# Designing a minibinder against EutQ

An aspartate set between two tyrosines, in a loop just beyond a β-strand, is the most distinctive residue of this site on the ethanolamine utilisation protein EutQ from Methylophilus rhizosphaerae. The target sequence may represent one domain of the protein, and the binder is a helical minibinder of 87 residues. All structures and outcomes described here are computed predictions, not experimental measurements.

Target sequence: MKNTLLINALIVAFGMGGAVSGYAHGGDVKQEEKQLKFIKNGGKTPVKTQLEQGINAYFDDVVGSGDAQAPISCGLFRIEKGNPLVYLYDYDDIKYVISGSITFSDGQQTVEGKKGDVLFFPKGAKITFSTKSSGLAWACGQRKLF

Starting binder: GALYDAFFFNQSQLSEAGLAFMAKMRPRSKEELARRNEFYAQMEPLAKEDTPENRERFLEVFREMAANAGVPPEETEAFLALPASER

This is the structural model for those sequences.
């Protein structure tokens, strides 16, 4: 038998977003101007960025705070039938299922999320994502913009 | 080949240590993802034919990828020193 490479690949689900600056330096009294961010139809952004080769899981952030110390970044997660995605969280994450069905498992419980369902994934959680059909979720995480 | 498939497609075979190490290397932006994918493009052909030369080059690229992701070299070597069943 040929020697087999011993390094196993890890499928990485979610990247971190880059900074979205909300700061305006040099204003009166050196205050940063705070403004809302409006992303018209942001929840309908096409989700095209494949997170890992060979896994039908895609993610694109839409908006983020740009705060390096206490970031929040939100975007869209899409998953299709295929090999499951396994993800070890090093930040807190929340998902709201927009459509379809996504199976979430932390090894202790397995739940099927459908439209309207909310999931919380604490830092340290190991989650397996899969679907028998397809699923779309809005996600917010304590991380930089991806 | 089976090596390529295990590297890119078979998440269920990764250990807790393997998942933790890959989480350290996980791209945190689209720029980092593009860089990681450049490393994957170098590794993909090496994984298709298991020769001593390809294995050595694969590990060299893997170390470069980990370093680019900010993993200290000693952590990368500790991971690579684990038995395959623990990665």
């Amino acid at each position: 038998m040929k020697n087999t490479l011993l390094i196993n690949a890890l499928i990485v689900a979610f990247g971190m977003g880059g900074a979205v600056s909300g700061y305006a330096h040099g204003g009166d009294v050196k205050q940063e101007e705070k403004q809302l961010k409006f992303i018209k139809n942001g929840g309908k952004t096409p989700v095209k960025t494949q997170l890992e080769q060979g896994i039908n899981a895609y993610f694109d952030d839409v908006v983020g705070s740009g705060d390096a110390q206490a970031p929040i970044s939100c975007g869209l997660f899409r998953i299709e039938k295929g090999n499951p995605l396994v993800y070890l969280y090093d930040y807190d994450d929340i998902k709201y299922v927009i459509s379809g069905s996504i199976t979430f498992s932390d090894g202790q419980q397995t739940v099927e999320g459908k439209k309207g369902d909310v999931l919380f994934f604490p830092k340290g959680a190991k989650i397996t994502f899969s679907t028998k059909s397809s699923g779309l979720a809005w996600a917010c995480g304590q991380r930089k913009l991806f | 080949g089976a090596l390529y498939d295990a590297f890119f497609f078979n998440q269920s075979q990764l250990s807790e240590a393997g998942l933790a190490f890959m989480a350290k290397m996980r791209p945190r932006s689209k720029e980092e993802l593009a860089r990681r994918n450049e490393f994957y493009a170098q590794m993909e052909p090496l994984a298709k034919e298991d020769t001593p030369e390809n294995r050595e080059r694969f590990l060299e690229v893997f170390r470069e990828m980990a370093a680019n992701a900010g993993v200290p070299p000693e952590e990368t070597e500790a991971f690579l020193a684990l038995p395959a069943s623990e990665r």

In the starting model, that aspartate, target Asp90, forms salt bridges with binder Arg26 and Arg28. The binder's third helix meets charged residues nearby, while its Gln11 and Leu19 lie against the strand carrying target Val86. Each variant below adds mutations to the running best, initially the starting binder, and is compared with it.

## The charged patch and its surroundings

The variant combining K30S and L59M is strongly disfavored by the calculation. In helix 3, binder Lys30 pairs with target Asp60 and rests against Phe146, whereas binder Leu59, in helix 4, has no lasting contact. The variant cannot be placed reliably on the target. Serine has neither the charge nor the reach of lysine, a plausible cause, although the mutations are not tested separately.

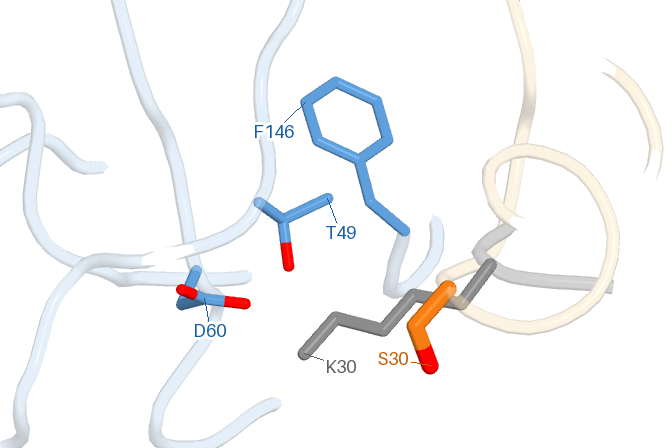
K30S beside target Thr49, Asp60 and Phe146, with the old side chain in gray, the new one in orange and target residues in blue. These views use one predicted model apiece and draw its polar contacts as dashes; some don't hold up in repeat predictions, and the text doesn't count them.

Together, F8L, L14W and R55Y are predicted to be harmless but bring no gain. The binder shifts, and leucine in helix 1 only grazes target Gln53, against which binder Phe8 packs. The tryptophan gives up the faint contact of loop residue Leu14 with target Ile11, and position 55, in helix 4, engages the target with neither side chain.

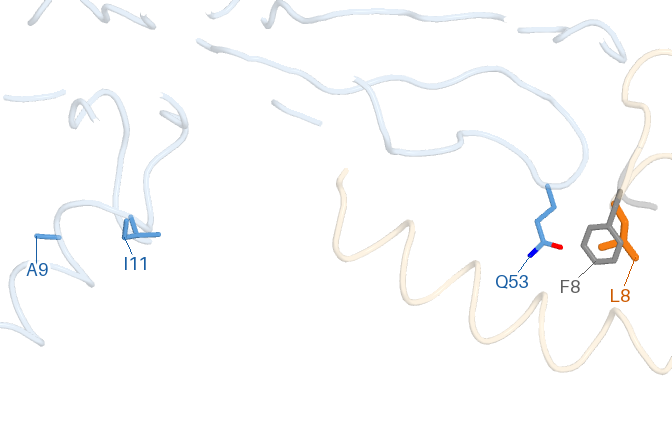
F8L with target Ala9, Ile11 and Gln53.

Q11N, R26F and P27Q, all in binder loops, are computed to be highly unfavorable. Before mutation, Gln11 lies against target Ile11, Ile55, Leu85 and Val86, and Pro27 against Val12. Arg26 pairs with target Asp90, packs against Phe14 and Tyr87, and hydrogen-bonds to Tyr87 and the backbone of Phe14 and Leu88. No dependable pose emerges afterwards. Phenylalanine cannot supply those polar bonds, but either accompanying mutation could also contribute.

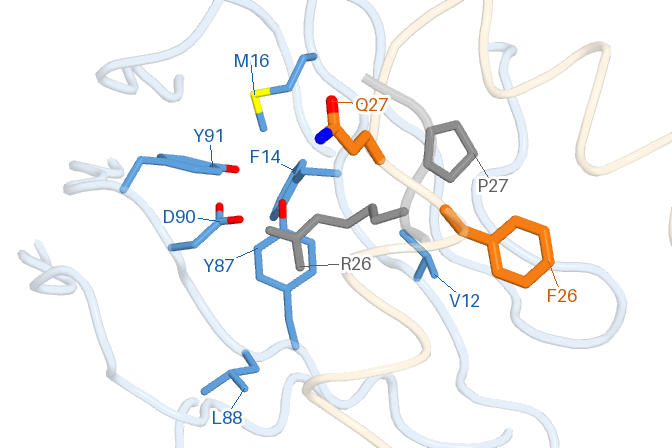
R26F and P27Q near target Val12, Phe14, Tyr87, Leu88 and Asp90, with the variant laid onto the earlier pose.

The calculation disfavors A20M, F58Y and R87M as a set. Methionine at position 20, in helix 2, firms up a marginal contact with target Leu88, and the new C-terminal methionine reaches target Asn8 and Ile11. In helix 4, tyrosine trades the contact of Phe58 with target Leu5 for Leu6, Ala9, Leu10 and Phe14, adding backbone hydrogen bonds. The pose moves, and these added contacts do not explain the decline.

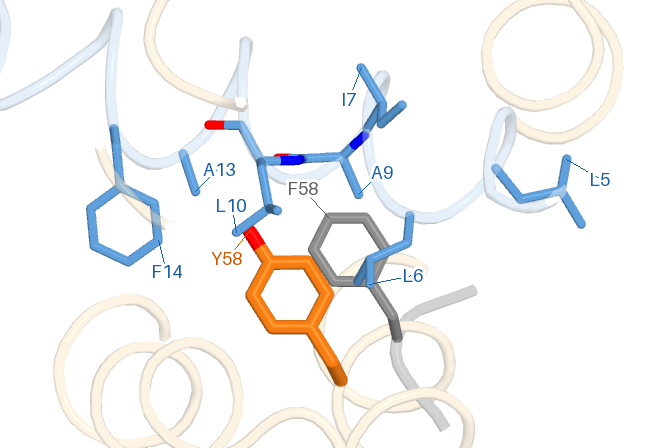
F58Y among target Leu5, Leu6, Ala9, Leu10 and Phe14.

R26K with R36E is predicted to be very harmful. Binder Arg36, in helix 3, forms a salt bridge with target Glu52 and a hydrogen bond to the Leu51 backbone, but the variant has no trustworthy pose. Glutamate would probably repel Glu52. Lysine keeps the charge at position 26, yet lacks the broad guanidinium group that lets arginine bond to several partners at once.

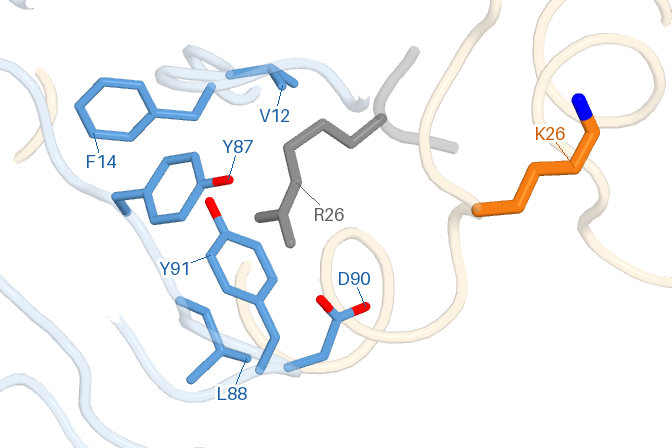
R26K near target Phe14, Tyr87, Leu88 and Asp90, with the variant superposed on the earlier pose.

A variant carrying F7W, R28Y and E32Y is also heavily disfavored. Binder Phe7, in helix 1, merely brushes target Ile7 and Asn8. The binder's loop residue Arg28, however, pairs with target Asp90 and leans on Lys144, which in turn pairs with binder Glu32 in helix 3. The variant's placement is uncertain, perhaps because neutral tyrosines cannot sustain this network of alternating charges.

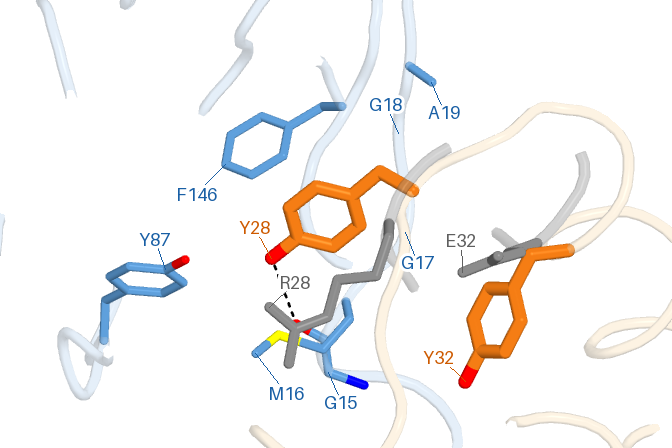
R28Y and E32Y with target Gly15 to Ala19, Tyr87 and Phe146.

The pairing of A6M and R26H is computed to be unfavorable. Position 6, in helix 1, stays clear of the target. In a shifted pose, histidine at position 26 still packs against target Tyr87 but loses the arginine's hydrogen bonds and its salt bridge to Asp90. Histidine is shorter and mostly uncharged, so the result suggests that packing alone is insufficient here.

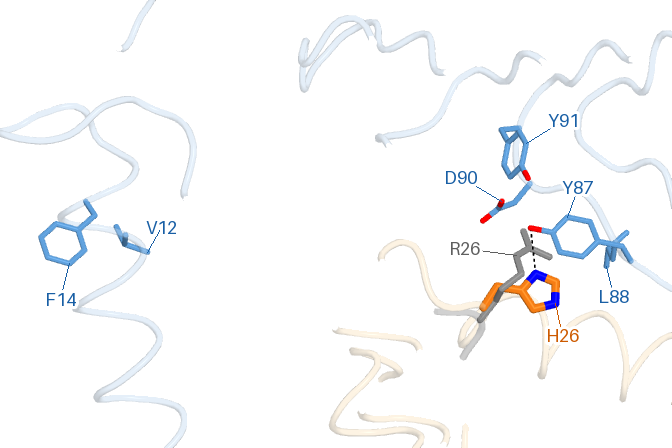
R26H with target Phe14, Tyr87, Leu88 and Asp90.

L14P, K30R and F62L together are predicted to do substantial harm. Arginine at position 30 keeps the salt bridge to target Asp60 and gains a hydrogen bond to Thr49, but leaves Phe146. Proline drops the light touch on target Ile11, and position 62, in helix 4, has no stable contact either way. As the binder moves, its Gln11 loses target Val86, its Arg26 stops packing against Tyr87, and its Glu32 parts from Lys144. Either the bulkier arginine or a proline-stiffened loop could be responsible.

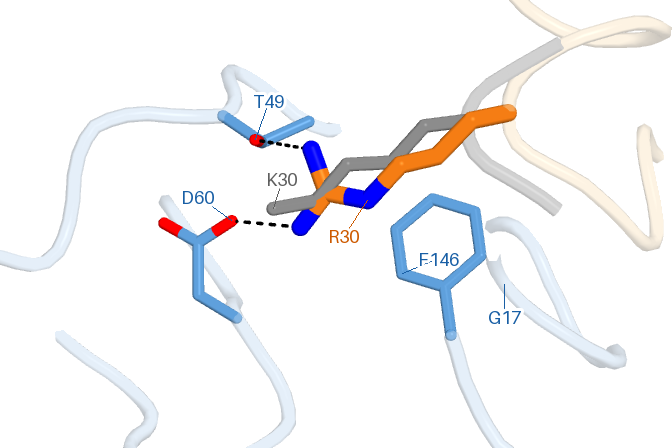
K30R with target Thr49, Asp60 and Phe146.

## The loops and helices facing target residues 51–55 and 83–88

The loop mutations F9Q and S29I are computed to be neutral. Binder position 9 keeps its hydrogen bond to target Asn83, which uses the binder's backbone and so needs no particular side chain. Isoleucine, like Ser29, only skims target Lys144 and Phe146, now also Leu145. The shifted pose loses the bridge from binder Glu32 to target Lys144, suggesting that this pair is dispensable.

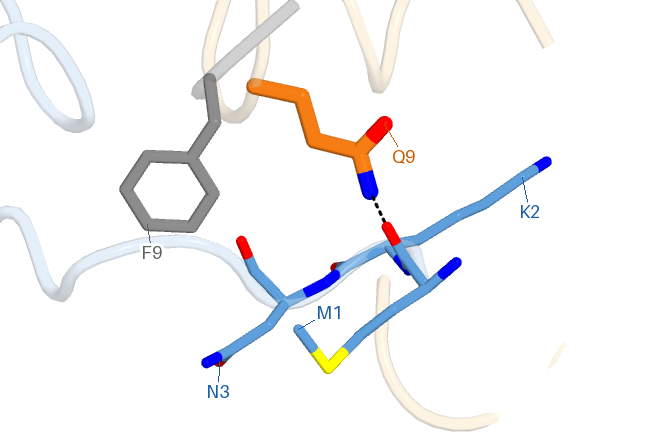
F9Q with target Met1, Lys2 and Asn3, the old binder being laid onto the new pose.

Y4L with R55Y leaves the prediction essentially unchanged. Neither position, in helices 1 and 4 respectively, holds a steady contact before or after. A shift lets binder Glu44 hydrogen-bond to target Gln53, without evident benefit.

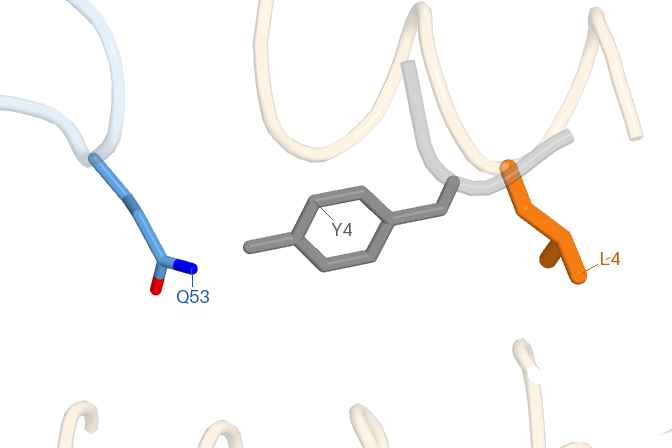
Y4L with target Gln53.

R36F and R55H are jointly disfavored by the calculation. In an altered pose, phenylalanine abandons the arginine's bonds to target Leu51 and Glu52 and settles against Leu10 and Phe14. Position 55 remains out of contact and has already tolerated tyrosine, so the loss of the charged, hydrogen-bonding Arg36 is the likelier cause.

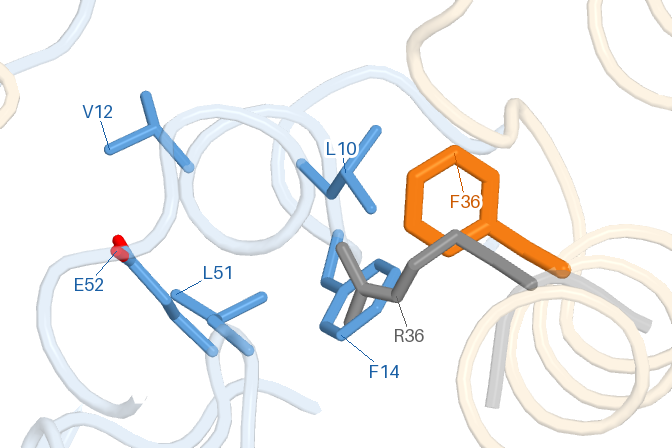
R36F with target Leu10, Phe14, Leu51 and Glu52.

Introducing S12E and S85E is computed to be favorable, and this variant becomes the running best. Neither loop serine has a persistent contact. With the pose adjusted, binder Glu12 packs against target Pro84, presumably through its methylene groups, while binder Glu85 remains free. The new contact may help, but its effect is not separated from that of the added negative charge.

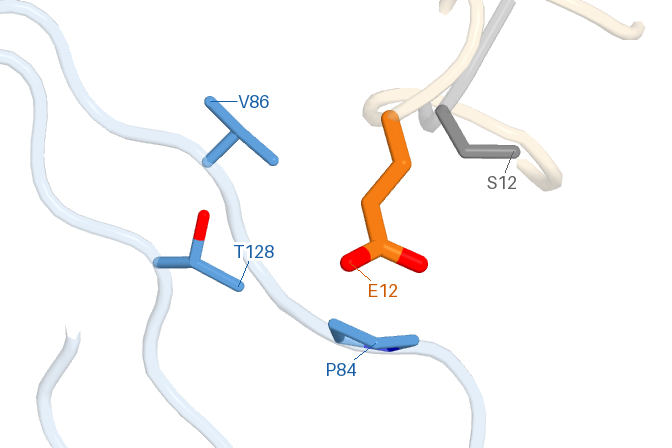
S12E with target Pro84, Val86 and Thr128.

On this background, Y4Q, R28K and E44D are predicted to be harmful. Glutamine loses the slight contact that binder Tyr4 now has with target Gln53, while aspartate at position 44, in helix 3, turns a similar touch into a hydrogen bond. Lysine at position 28 only grazes target Asp90, Leu145 and Phe146, forfeiting the salt bridge and the packing on Lys144. The accompanying shift separates binder Gln11 from target Ile55 and binder Glu32 from Lys144. Asp90 may need the reach and shape of arginine as well as its charge.

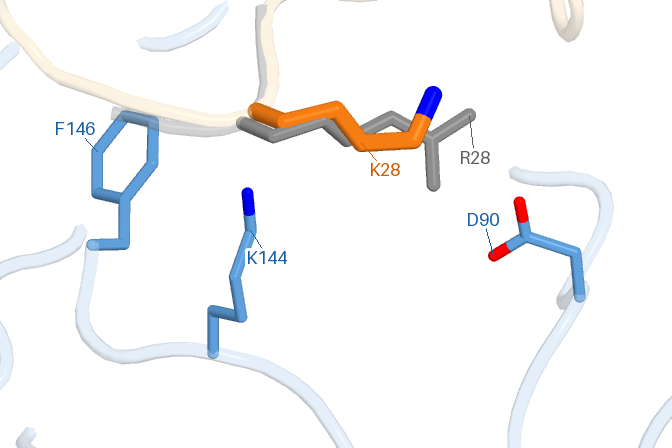
R28K with target Asp90, Lys144 and Phe146.

The calculation favors F9G, A23V and E44I, which are carried forward. Glycine gives up the packing of Phe9 on target Gly54 but retains the backbone bond to Asn83. In helix 2, valine keeps the alanine's contact with target Leu88 and extends to Asp90. Isoleucine, like Glu44, scarcely meets target Gln53. The binder resettles, bringing its Leu33 against target Phe146. Closer nonpolar packing is a reasonable explanation, though no single mutation can be credited.

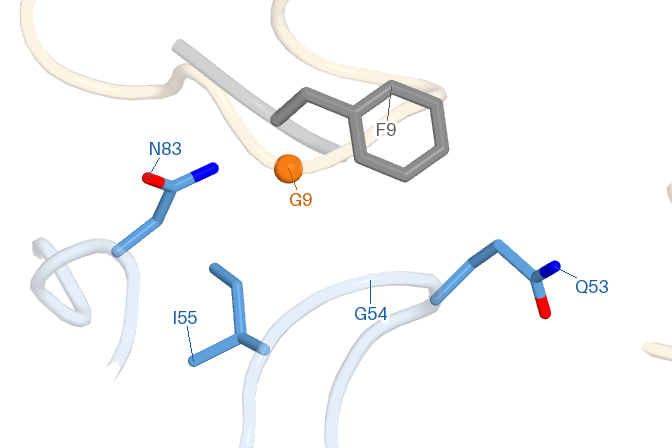
F9G with target Gln53, Gly54, Ile55 and Asn83.

Adding F7Y and M25I is predicted to be helpful, and both join the running best. Tyrosine loses the faint contact of Phe7 with target Gln53, and position 25, in helix 2, stays out of contact, so the effect seems indirect. In the new pose, binder Tyr4 hydrogen-bonds to target Gln53, and binder Tyr40 both packs against and hydrogen-bonds to Glu52. The backbone bond from binder Gly9 to target Asn83 disappears.

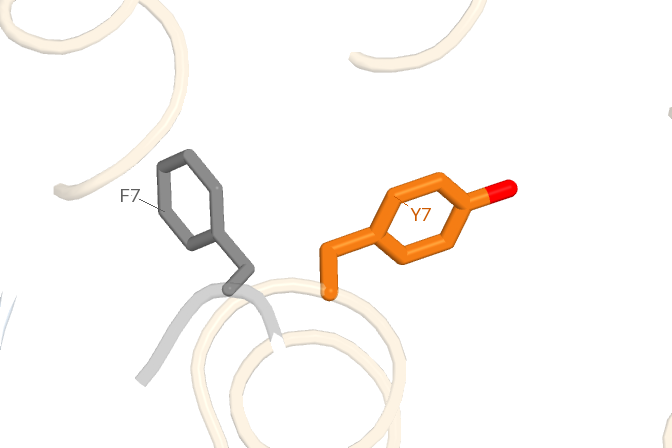
F7Y, with no target residue close enough to be drawn.

F8L, now combined with M22W, is computed to be unfavorable. Leucine again weakens the contact with target Gln53. Tryptophan, in helix 2, packs against and hydrogen-bonds to target Glu52, which Met22 hardly reaches. The pose shifts, however, costing binder Tyr4 its bond to Gln53, Tyr40 its packing on Glu52 and Lys30 its contact with target Thr49. The indole may displace Tyr40, although F8L, tolerated earlier, could matter more on this background.

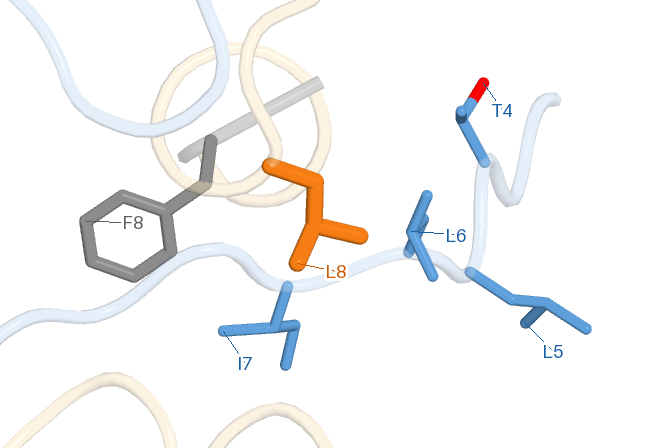
F8L with target Thr4 to Ile7, the old binder being superposed on the new pose.

Q11S with R36H is strongly disfavored. Serine still touches target Val86 but loses the glutamine's hydrogen bond to that residue's backbone and its packing on Ile55. Histidine leaves target Leu51 and Glu52 for Phe14, and the binder adopts a different pose. Both shorter side chains probably fail to reach their former polar partners.

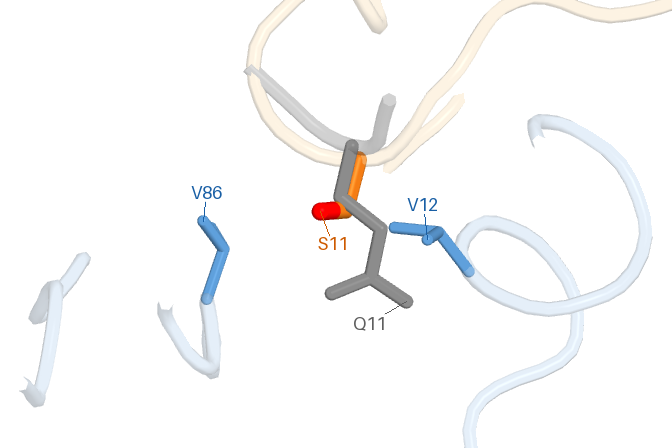
Q11S with target Val12 and Val86, the old binder being laid onto the new pose.

## The interface as a whole

The best design overall carries F7Y, F9G, S12E, A23V, M25I, E44I and S85E. The calculation favors it greatly over the start and models its interface with confidence.

Final binder: GALYDAYFGNQEQLSEAGLAFMVKIRPRSKEELARRNEFYAQMIPLAKEDTPENRERFLEVFREMAANAGVPPEETEAFLALPAEER

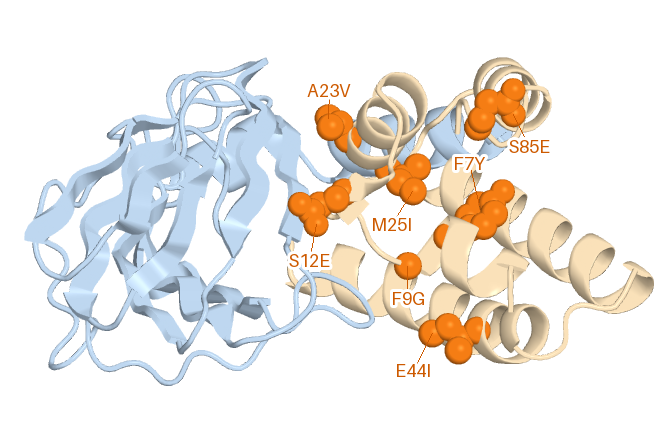
The final complex, with the target in pale blue, the binder in pale orange and side chains that differ from the start as orange spheres.

The predictions favor a binder that meets this target's acidic residues with long, basic side chains: Arg26 and Arg28 for target Asp90, Lys30 for Asp60, and Arg36 for Glu52 and the Leu51 backbone. Binder Gln11 suits the exposed strand backbone at target Val86. Every variant altering one of these positions is disfavored, although each also carries other mutations. Binder Glu32 complements target Lys144 but appears less important.

Around these polar anchors, the models favor moderately sized nonpolar residues, with binder Leu19 and Val23 on target Leu88 and Leu33 on Phe146, while binder Glu12 covers target Pro84. Target Glu52 and Gln53 suit side chains that offer packing or hydrogen bonds, supplied by binder Tyr4, Phe8, Tyr40 and Ile44. Binder positions 9 and 55 seem comparatively permissive.

The predictions argue against shortening or neutralizing the anchors, and against assuming that lysine and arginine are interchangeable. They give no support to pursuing contacts with the target's hydrophobic N-terminal stretch, or to adding bulk that gains a local contact while loosening those around it.